The surface this binder covers runs from a helix near the start of the target, across a short helix and its neighboring loops, to a loop farther along the chain, and it mixes greasy side chains with charged ones. The target is a Halobacterial output domain-containing protein from Streptomyces, possibly just one domain of it.

Target sequence: MSSVEKCEAPLHVDRITEALKKTPDPTAAQVAETLHDLGYIAERVDMPRRAADHVEFTLDLRVMDGQLCLSGSTTGTRTTIEAYGGSPEVECQDVRRTS

The 85-residue minibinder meets it with two helices and starts as: NNKKALKEFLKPYAKQVRMDKEIYREALKMANGGDMSDEEIEKALEEFKKKEIKRQLKLISSKLKEKGFSEKDAEEALIELLKEN

Modelled complex:
């Protein structure tokens, strides 16, 4: 990721985290709606997926031929988002990351 | 009516371009440590806007065809929506 993308990432994370606090224990559809209201069009949002007690989502934020992807998990009140670099050859949701 | 319907369809894409631009503006300031002049920032944002409009039109080109809208009309309408804010 570029230095600009490294600065973009926390700005996205902060606004998403604050918006999700308004909907405790959201459904996948509610997460998708929140992201849409923030300006993330459906084409950039991999379909949010409800796990047992949280919703997982992936965002393609690549602009200006960049690499920025976000992968998140939320219960509404608690949101964890990881920023990472994608590639032109692999979609954000297909980038394998080991913990 | 056709132009009105086109603008309604394009509203969420205009919202995304505005969001992307404002985040890019702040990131550009942060990444450059305040060394860019206001003129340099605005020039970079204008280039960003032009590129993002083109990218959005490519993403939705199939939907534009289905609705009977030309990409040229869509580009002009998107530019107009961005001026309104």
């Amino acid at each position: 990721m570029s230095s600009v993308e490294k600065c973009e990432a926390p700005l996205h994370v902060d606004r998403i985290t604050e918006a999700l606090k308004k909907t405790p224990d959201p459904t996948a559809a509610q997460v998708a709606e929140t992201l849409h209201d923030l300006g993330y069009i459906a084409e950039r949002v991999d379909m949010p997926r409800r796990a047992a007690d949280h919703v997982e989502f992936t965002l393609d934020l690549r602009v200006m031929d960049g690499q920025l992807c976000l992968s998140g998990s939320t219960t509404g009140t608690r949101t964890t988002i990881e920023a990472y670099g994608g590639s032109p050859e692999v979609e954000c949701q297909d980038v394998r990351r080991t913990s | 009516n056709n132009k009105k319907a086109l603008k309604e369809f394009l509203k969420p894409y205009a919202k995304q371009v505005r969001m992307d631009k404002e985040i890019y503006r702040e990131a550009l300031k942060m990444a450059n440590g305040g060394d860019m002049s206001d003129e340099e920032i605005e020039k970079a944002l204008e280039e960003f806007k032009k590129k993002e409009i083109k990218r959005q039109l490519k993403l939705i080109s199939s939907k534009l065809k289905e609705k009977g809208f030309s990409e040229k009309d869509a580009e002009e309408a998107l530019i107009e929506l961005l001026k309104e804010n």

All structures and outcomes here come from computation, not measurement. Every change is made in the binder, and each mutant is compared with the parent sequence, meaning the best design so far.

Can P12E with F48M be regarded as beneficial, given that P12 in the first helix only grazes the target's I41 and F48 in the second rests on its V63 and M64? No, the pair is predicted to be inconsequential and is not kept. E12 hydrogen-bonds to the target's H36 but nears its like-charged E43, while M48 touches only M64. Gains and losses may cancel.

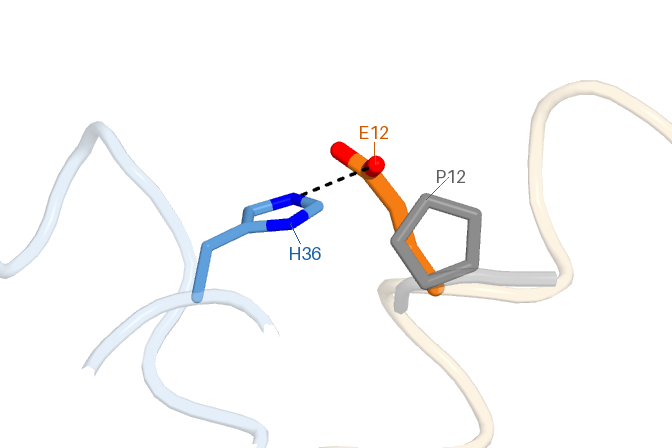
P12E near the target's H36, with the old side chain gray, the new one orange and target residues blue. Only one of the repeated predictions is pictured each time, with dashes for its possible hydrogen bonds; the text follows the consensus of the predictions, so the two can differ.

Might Q16Y be expected to bind more poorly, when Q16 in the first helix touches the target's G39, I41 and R44 and hydrogen-bonds to the I41 backbone? No, it should bind better, and it becomes the parent sequence. Y16 lies against the target's G39, Y40, R44 and L61. The broad ring probably fills this site well enough to outweigh the lost hydrogen bond. The binder's D20 also trades a salt bridge with the target's R44 for a hydrogen bond to H12.

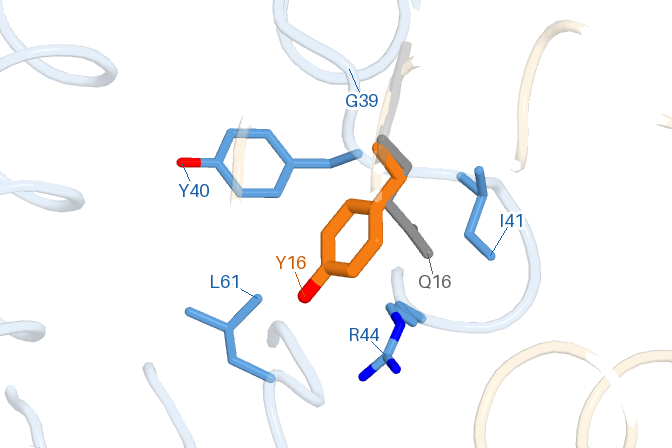
Q16Y among the target's G39, Y40, I41, R44 and L61.

How does the binder compare with the parent sequence after A27V and E52R, where A27 sits against the target's C7 and E8 and E52 forms a salt bridge with its R44? It is predicted to bind far worse, and the mutant cannot be placed reliably on the target. Valine may crowd a tight spot and arginine may repel R44, but the two effects cannot be separated.

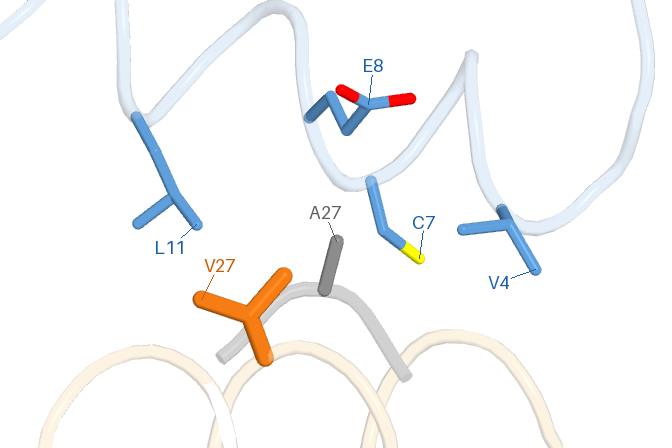
A27V laid onto the earlier design's pose, near the target's V4, C7, E8 and L11.

Is M19R better, worse or a tie, given that M19 in the first helix nestles against the target's H12, R15 and Y40? Far worse, by prediction. R19 hydrogen-bonds to the backbone of the target's L38 but brings its positive charge close to R15. Repulsion and the loss of methionine's nonpolar packing are the likely costs.

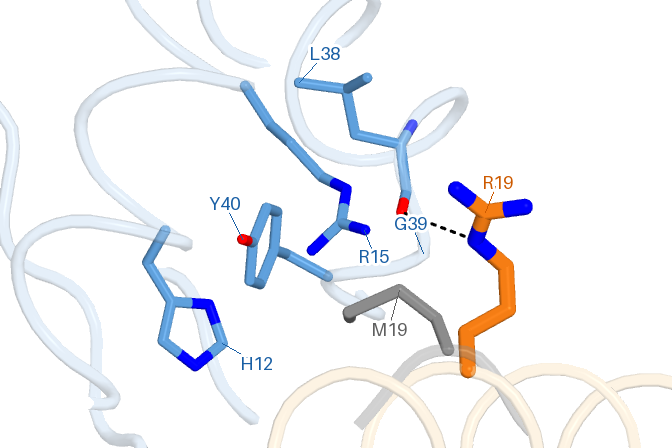
M19R with the target's H12, R15, L38 and Y40.

What happens to predicted affinity with M30L and R55P? M30 touches the target's C7 and L11. R55, in the second helix, sits near the target's positive R44 and R62, forms a salt bridge with D60, hydrogen-bonds to the R62 backbone and leans on V63 and M64. Predicted affinity falls. L30 keeps only C7 and P55 only M64. Proline gives up the polar contacts and may distort the helix, though this mutant alone cannot assign the blame.

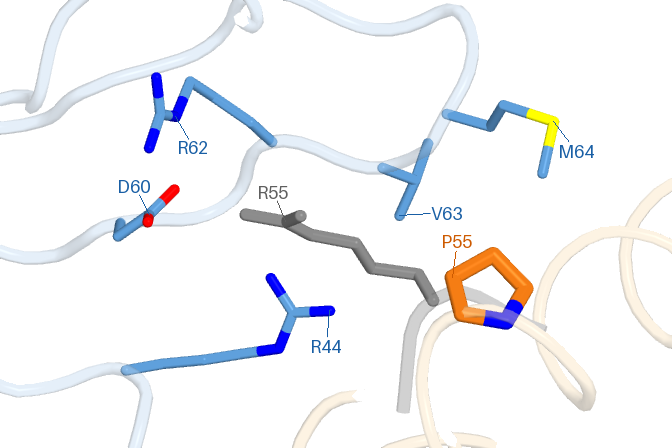
R55P facing the target's D60, R62, V63 and M64.

So if I introduce F48V, replacing the ring that rests on the target's V63, does binding go down? Yes, it is predicted to drop. V48 makes no lasting contact with the target, and the binder's M19 and D20 lose touch with the target's H12. Valine is probably too short to span the gap, whereas the longer methionine tried earlier still reached the loop.

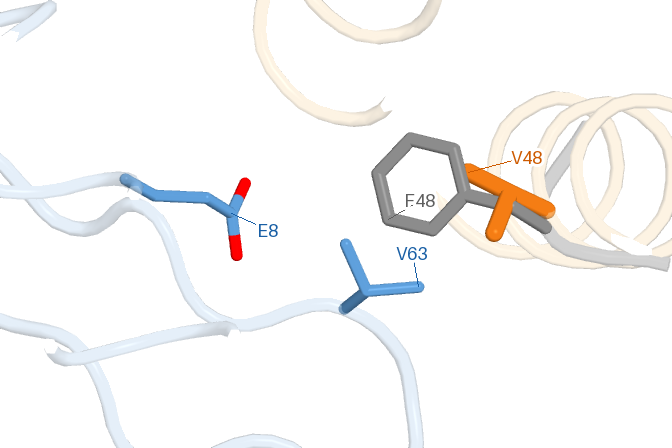
F48V with the target's E8 and V63.

Is I60H beneficial, at a spot in the second helix where isoleucine lies against the target's E43? No, it is predicted to be strongly detrimental. The histidine still touches E43, but the binder's Y13 loses its hydrogen bond and packing with that same glutamate. The polar ring may disturb how the two binder helices meet around it.

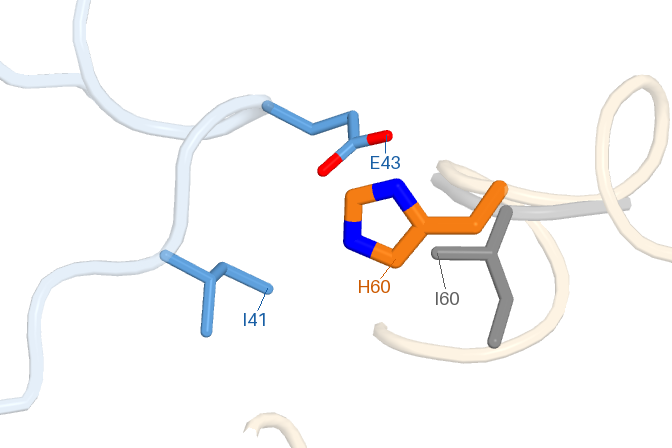
I60H beside the target's I41 and E43.

Might A31K bind more poorly, given that A31 in the first helix touches the target's S3 and V4? Yes, much poorer binding is expected. K31 touches the same residues, but the binder's L28 loses the target's V4 and D20 loses its hydrogen bond to H12. A long, charged side chain may keep this end of the helix from settling close.

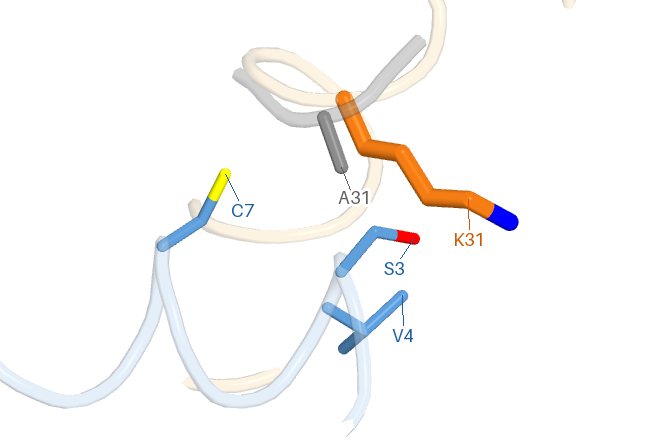
A31K near the target's S3, V4 and C7.

How does a mutant with Y13F and F48S compare, when Y13 in the first helix lies on the target's I41 and E43 and hydrogen-bonds to E43, and F48 rests on its V63? It is predicted to bind far worse than the parent sequence. F13 keeps the packing but has no hydroxyl for the hydrogen bond, and S48 falls out of contact. Shortening position 48 was already unfavorable, so the hydroxyl's share is uncertain.

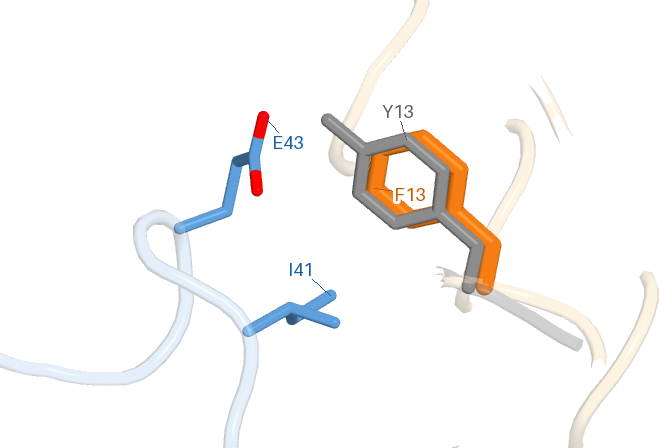
Y13F against the target's I41 and E43.

Which is it for Y13L with A27E, better, worse or a tie, given that Y13 meets the target's I41 and E43 and A27 its C7 and E8? Far worse in the prediction, with no trustworthy arrangement of the complex. Leucine lacks both ring and hydroxyl, while glutamate would put bulk and negative charge beside the target's E8. Either could be responsible.

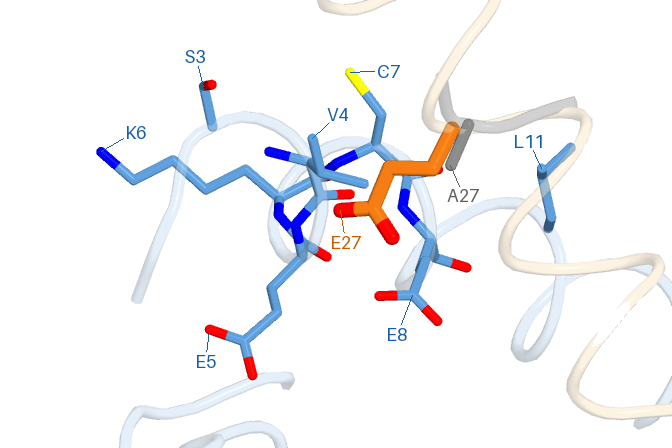
A27E laid onto the earlier design's pose, near the target's V4, C7, E8 and L11.

How does predicted affinity respond to M30L alone, replacing the methionine that touches the target's C7 and L11? It holds steady, and the parent sequence stays. L30 keeps C7, and the binder's E26 now touches the target's L11, perhaps compensating. This points to R55P as the likely cause of the earlier pair's decline.

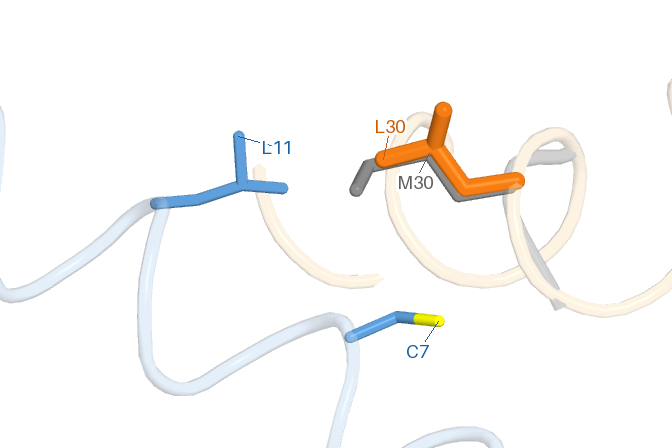
M30L beside the target's C7 and L11.

If I introduce Q56A and K63Y in the second helix, where Q56 hydrogen-bonds to the target's R44 and K63 forms a salt bridge with its E43, does binding go down? Yes, it is predicted to drop sharply. A56 no longer holds any contact, and Y63 only brushes E43. Losing polar partners for these neighboring charges probably explains it, though neither change is tested alone.

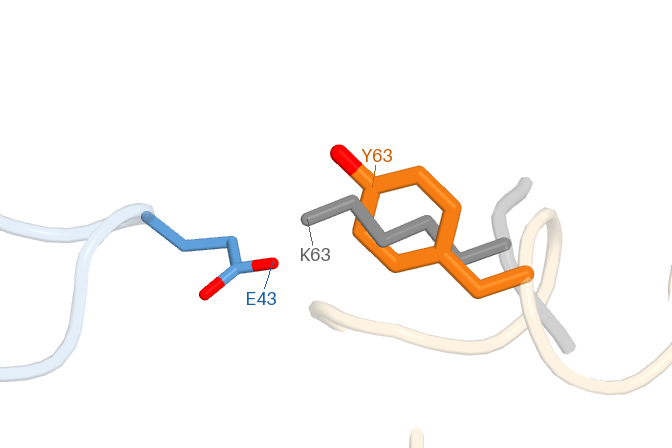
K63Y next to the target's E43.

Can Y24R be regarded as beneficial, given that Y24 in the first helix rests on the target's V4? Yes, it is predicted to help, and this mutant becomes the parent sequence. R24 still touches V4, and also lies along the target's E8 and forms a salt bridge with it. Arginine seems to suit both neighbors, offering a hydrocarbon stem to the valine and a positive tip to the glutamate.

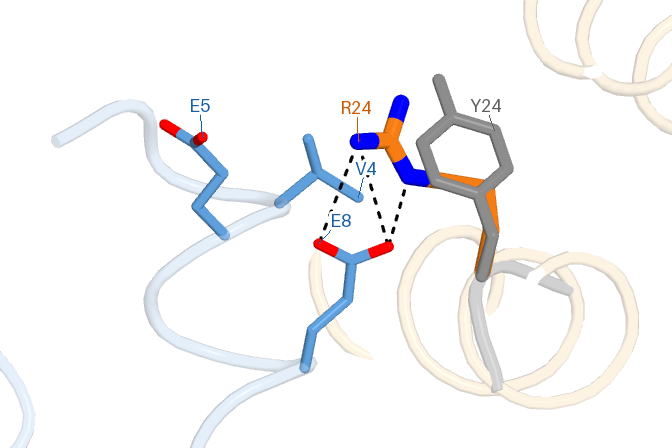
Y24R with the target's V4, E5 and E8.

Should K54A be expected to bind more poorly, since K54 in the second helix leans on the target's M64? No, binding should be similar, and the change is not kept. A54 still touches M64, and the binder's K51 picks up the target's V63. The lysine's length and charge appear to add little.

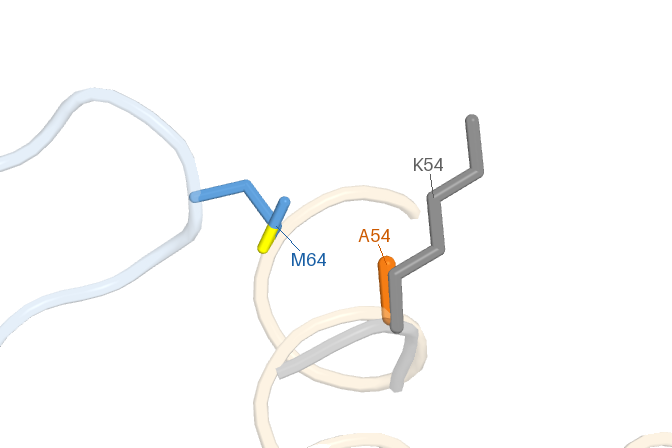
K54A beside the target's M64.

How does K54R, another replacement for that lysine against the target's M64, compare with the parent sequence? It is predicted to bind comparably, so lysine stays. R54 touches M64 and finds no new partner. With alanine and arginine both tolerated, the contact seems to ask little of the side chain.

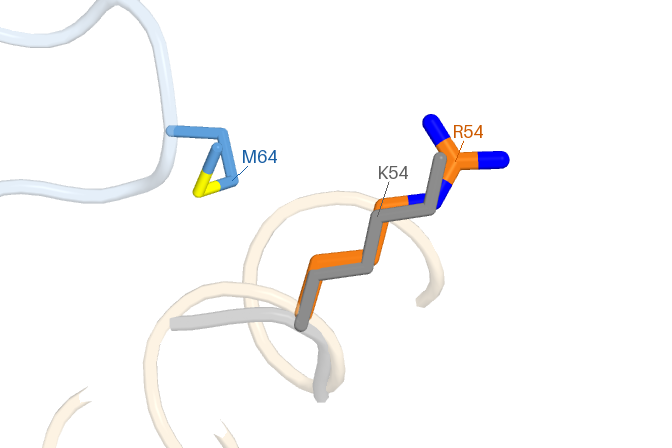
K54R beside the target's M64.

Does D20P come out better, worse or tied, when D20 hydrogen-bonds to the target's H12 but sits near its like-charged E8? Far worse, as modelled. P20 makes no stable contact, and the binder's Y13 loses the target's E43 while K15 loses its hydrogen bond to the D37 backbone. Proline cannot donate a backbone hydrogen bond, so it probably bends the first helix and displaces contacts some way off.

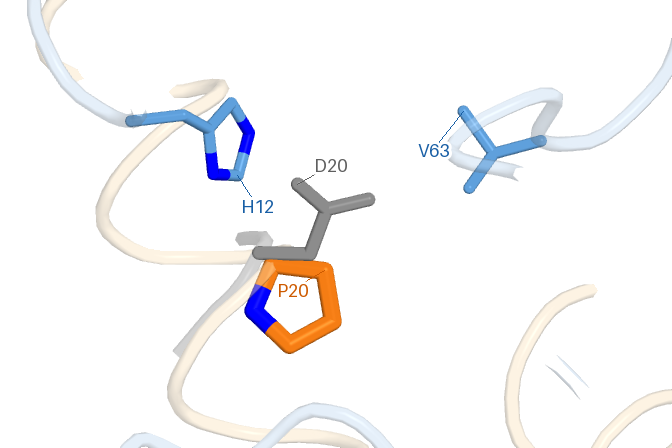
D20P with the target's H12 and V63.

What do A14R and Q56N do to predicted affinity, given that A14 in the first helix has no regular contact with the target and Q56 hydrogen-bonds to its R44? Predicted affinity rises, and both changes enter the parent sequence. R14 also stays clear of the target, N56 keeps the bond to R44, and the binder's Y16 gains contact with the target's I41. These contacts do not clearly explain the gain, and neither change can be credited alone.

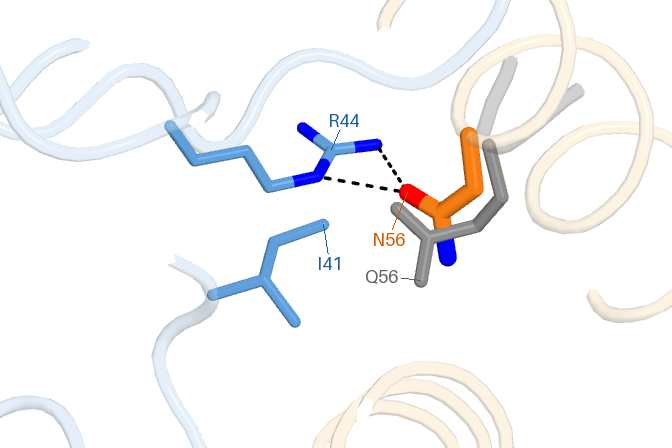
Q56N near the target's I41 and R44.

So if I introduce L28Q, where the leucine in the first helix touches the target's V4, does binding go down? Yes, a large drop is predicted. Q28 still reaches V4, but the binder's R24 no longer lies along the target's E8, and R55 loses M64. A polar amide is probably a poor partner for valine, and it may also unsettle the binder's own packing.

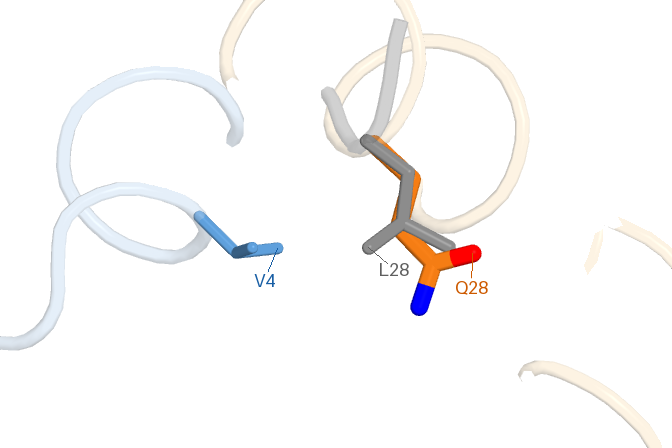
L28Q against the target's V4.

Is K51D beneficial, given that K51 in the second helix touches the target's M64 and D65 and forms a salt bridge with D65? No, it is predicted to be inconsequential and is not kept. D51 retains only M64, and the binder's K54 and R55 also lose contacts on that loop. The contacts do not explain the tie, though an exposed salt bridge may be worth little.

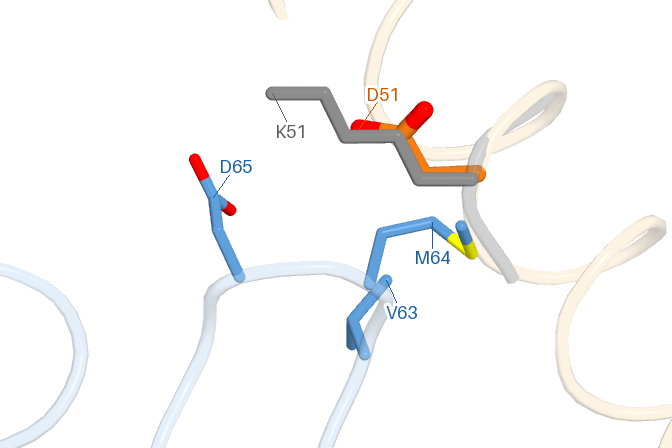
K51D near the target's V63, M64 and D65.

The best design overall carries A14R, Q16Y, Y24R and Q56N. It is predicted to bind far better than the starting design, with a confidently modelled interface.

Final sequence: NNKKALKEFLKPYRKYVRMDKEIRREALKMANGGDMSDEEIEKALEEFKKKEIKRNLKLISSKLKEKGFSEKDAEEALIELLKEN

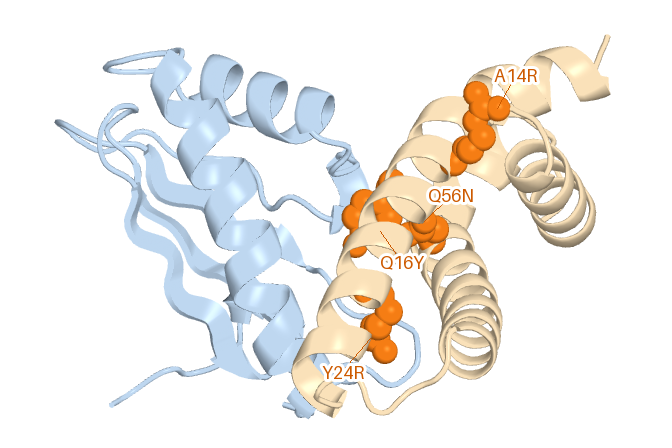
The whole final complex, with the target pale blue, the binder pale orange and the side chains that differ from the start as orange spheres.

For this target, the predictions favor a first helix with tyrosine at 16 against the target's G39, Y40, I41, R44 and L61, methionine at 19 beside its R15, and arginine at 24 paired with its E8. Near the target's V4, they favor a nonpolar residue at 28 and a small one at 31. Alanine at 27 and tyrosine at 13 are prudent to keep, though both were changed only in pairs.

On the second helix, they favor a large nonpolar side chain at 48 to reach the target's V63 and M64 loop, and isoleucine at 60. Paired changes also suggest keeping polar partners for the target's charges: E52 and N56 for R44, R55 for D60, and K63 for E43. N56 earns its place only together with R14. Binder positions 30, 51 and 54 tolerate the substitutions tried.

The predictions argue against proline within either helix, positive charge facing the target's R15, bulk where the helices approach closely, and short or polar replacements for the nonpolar residues that carry the interface.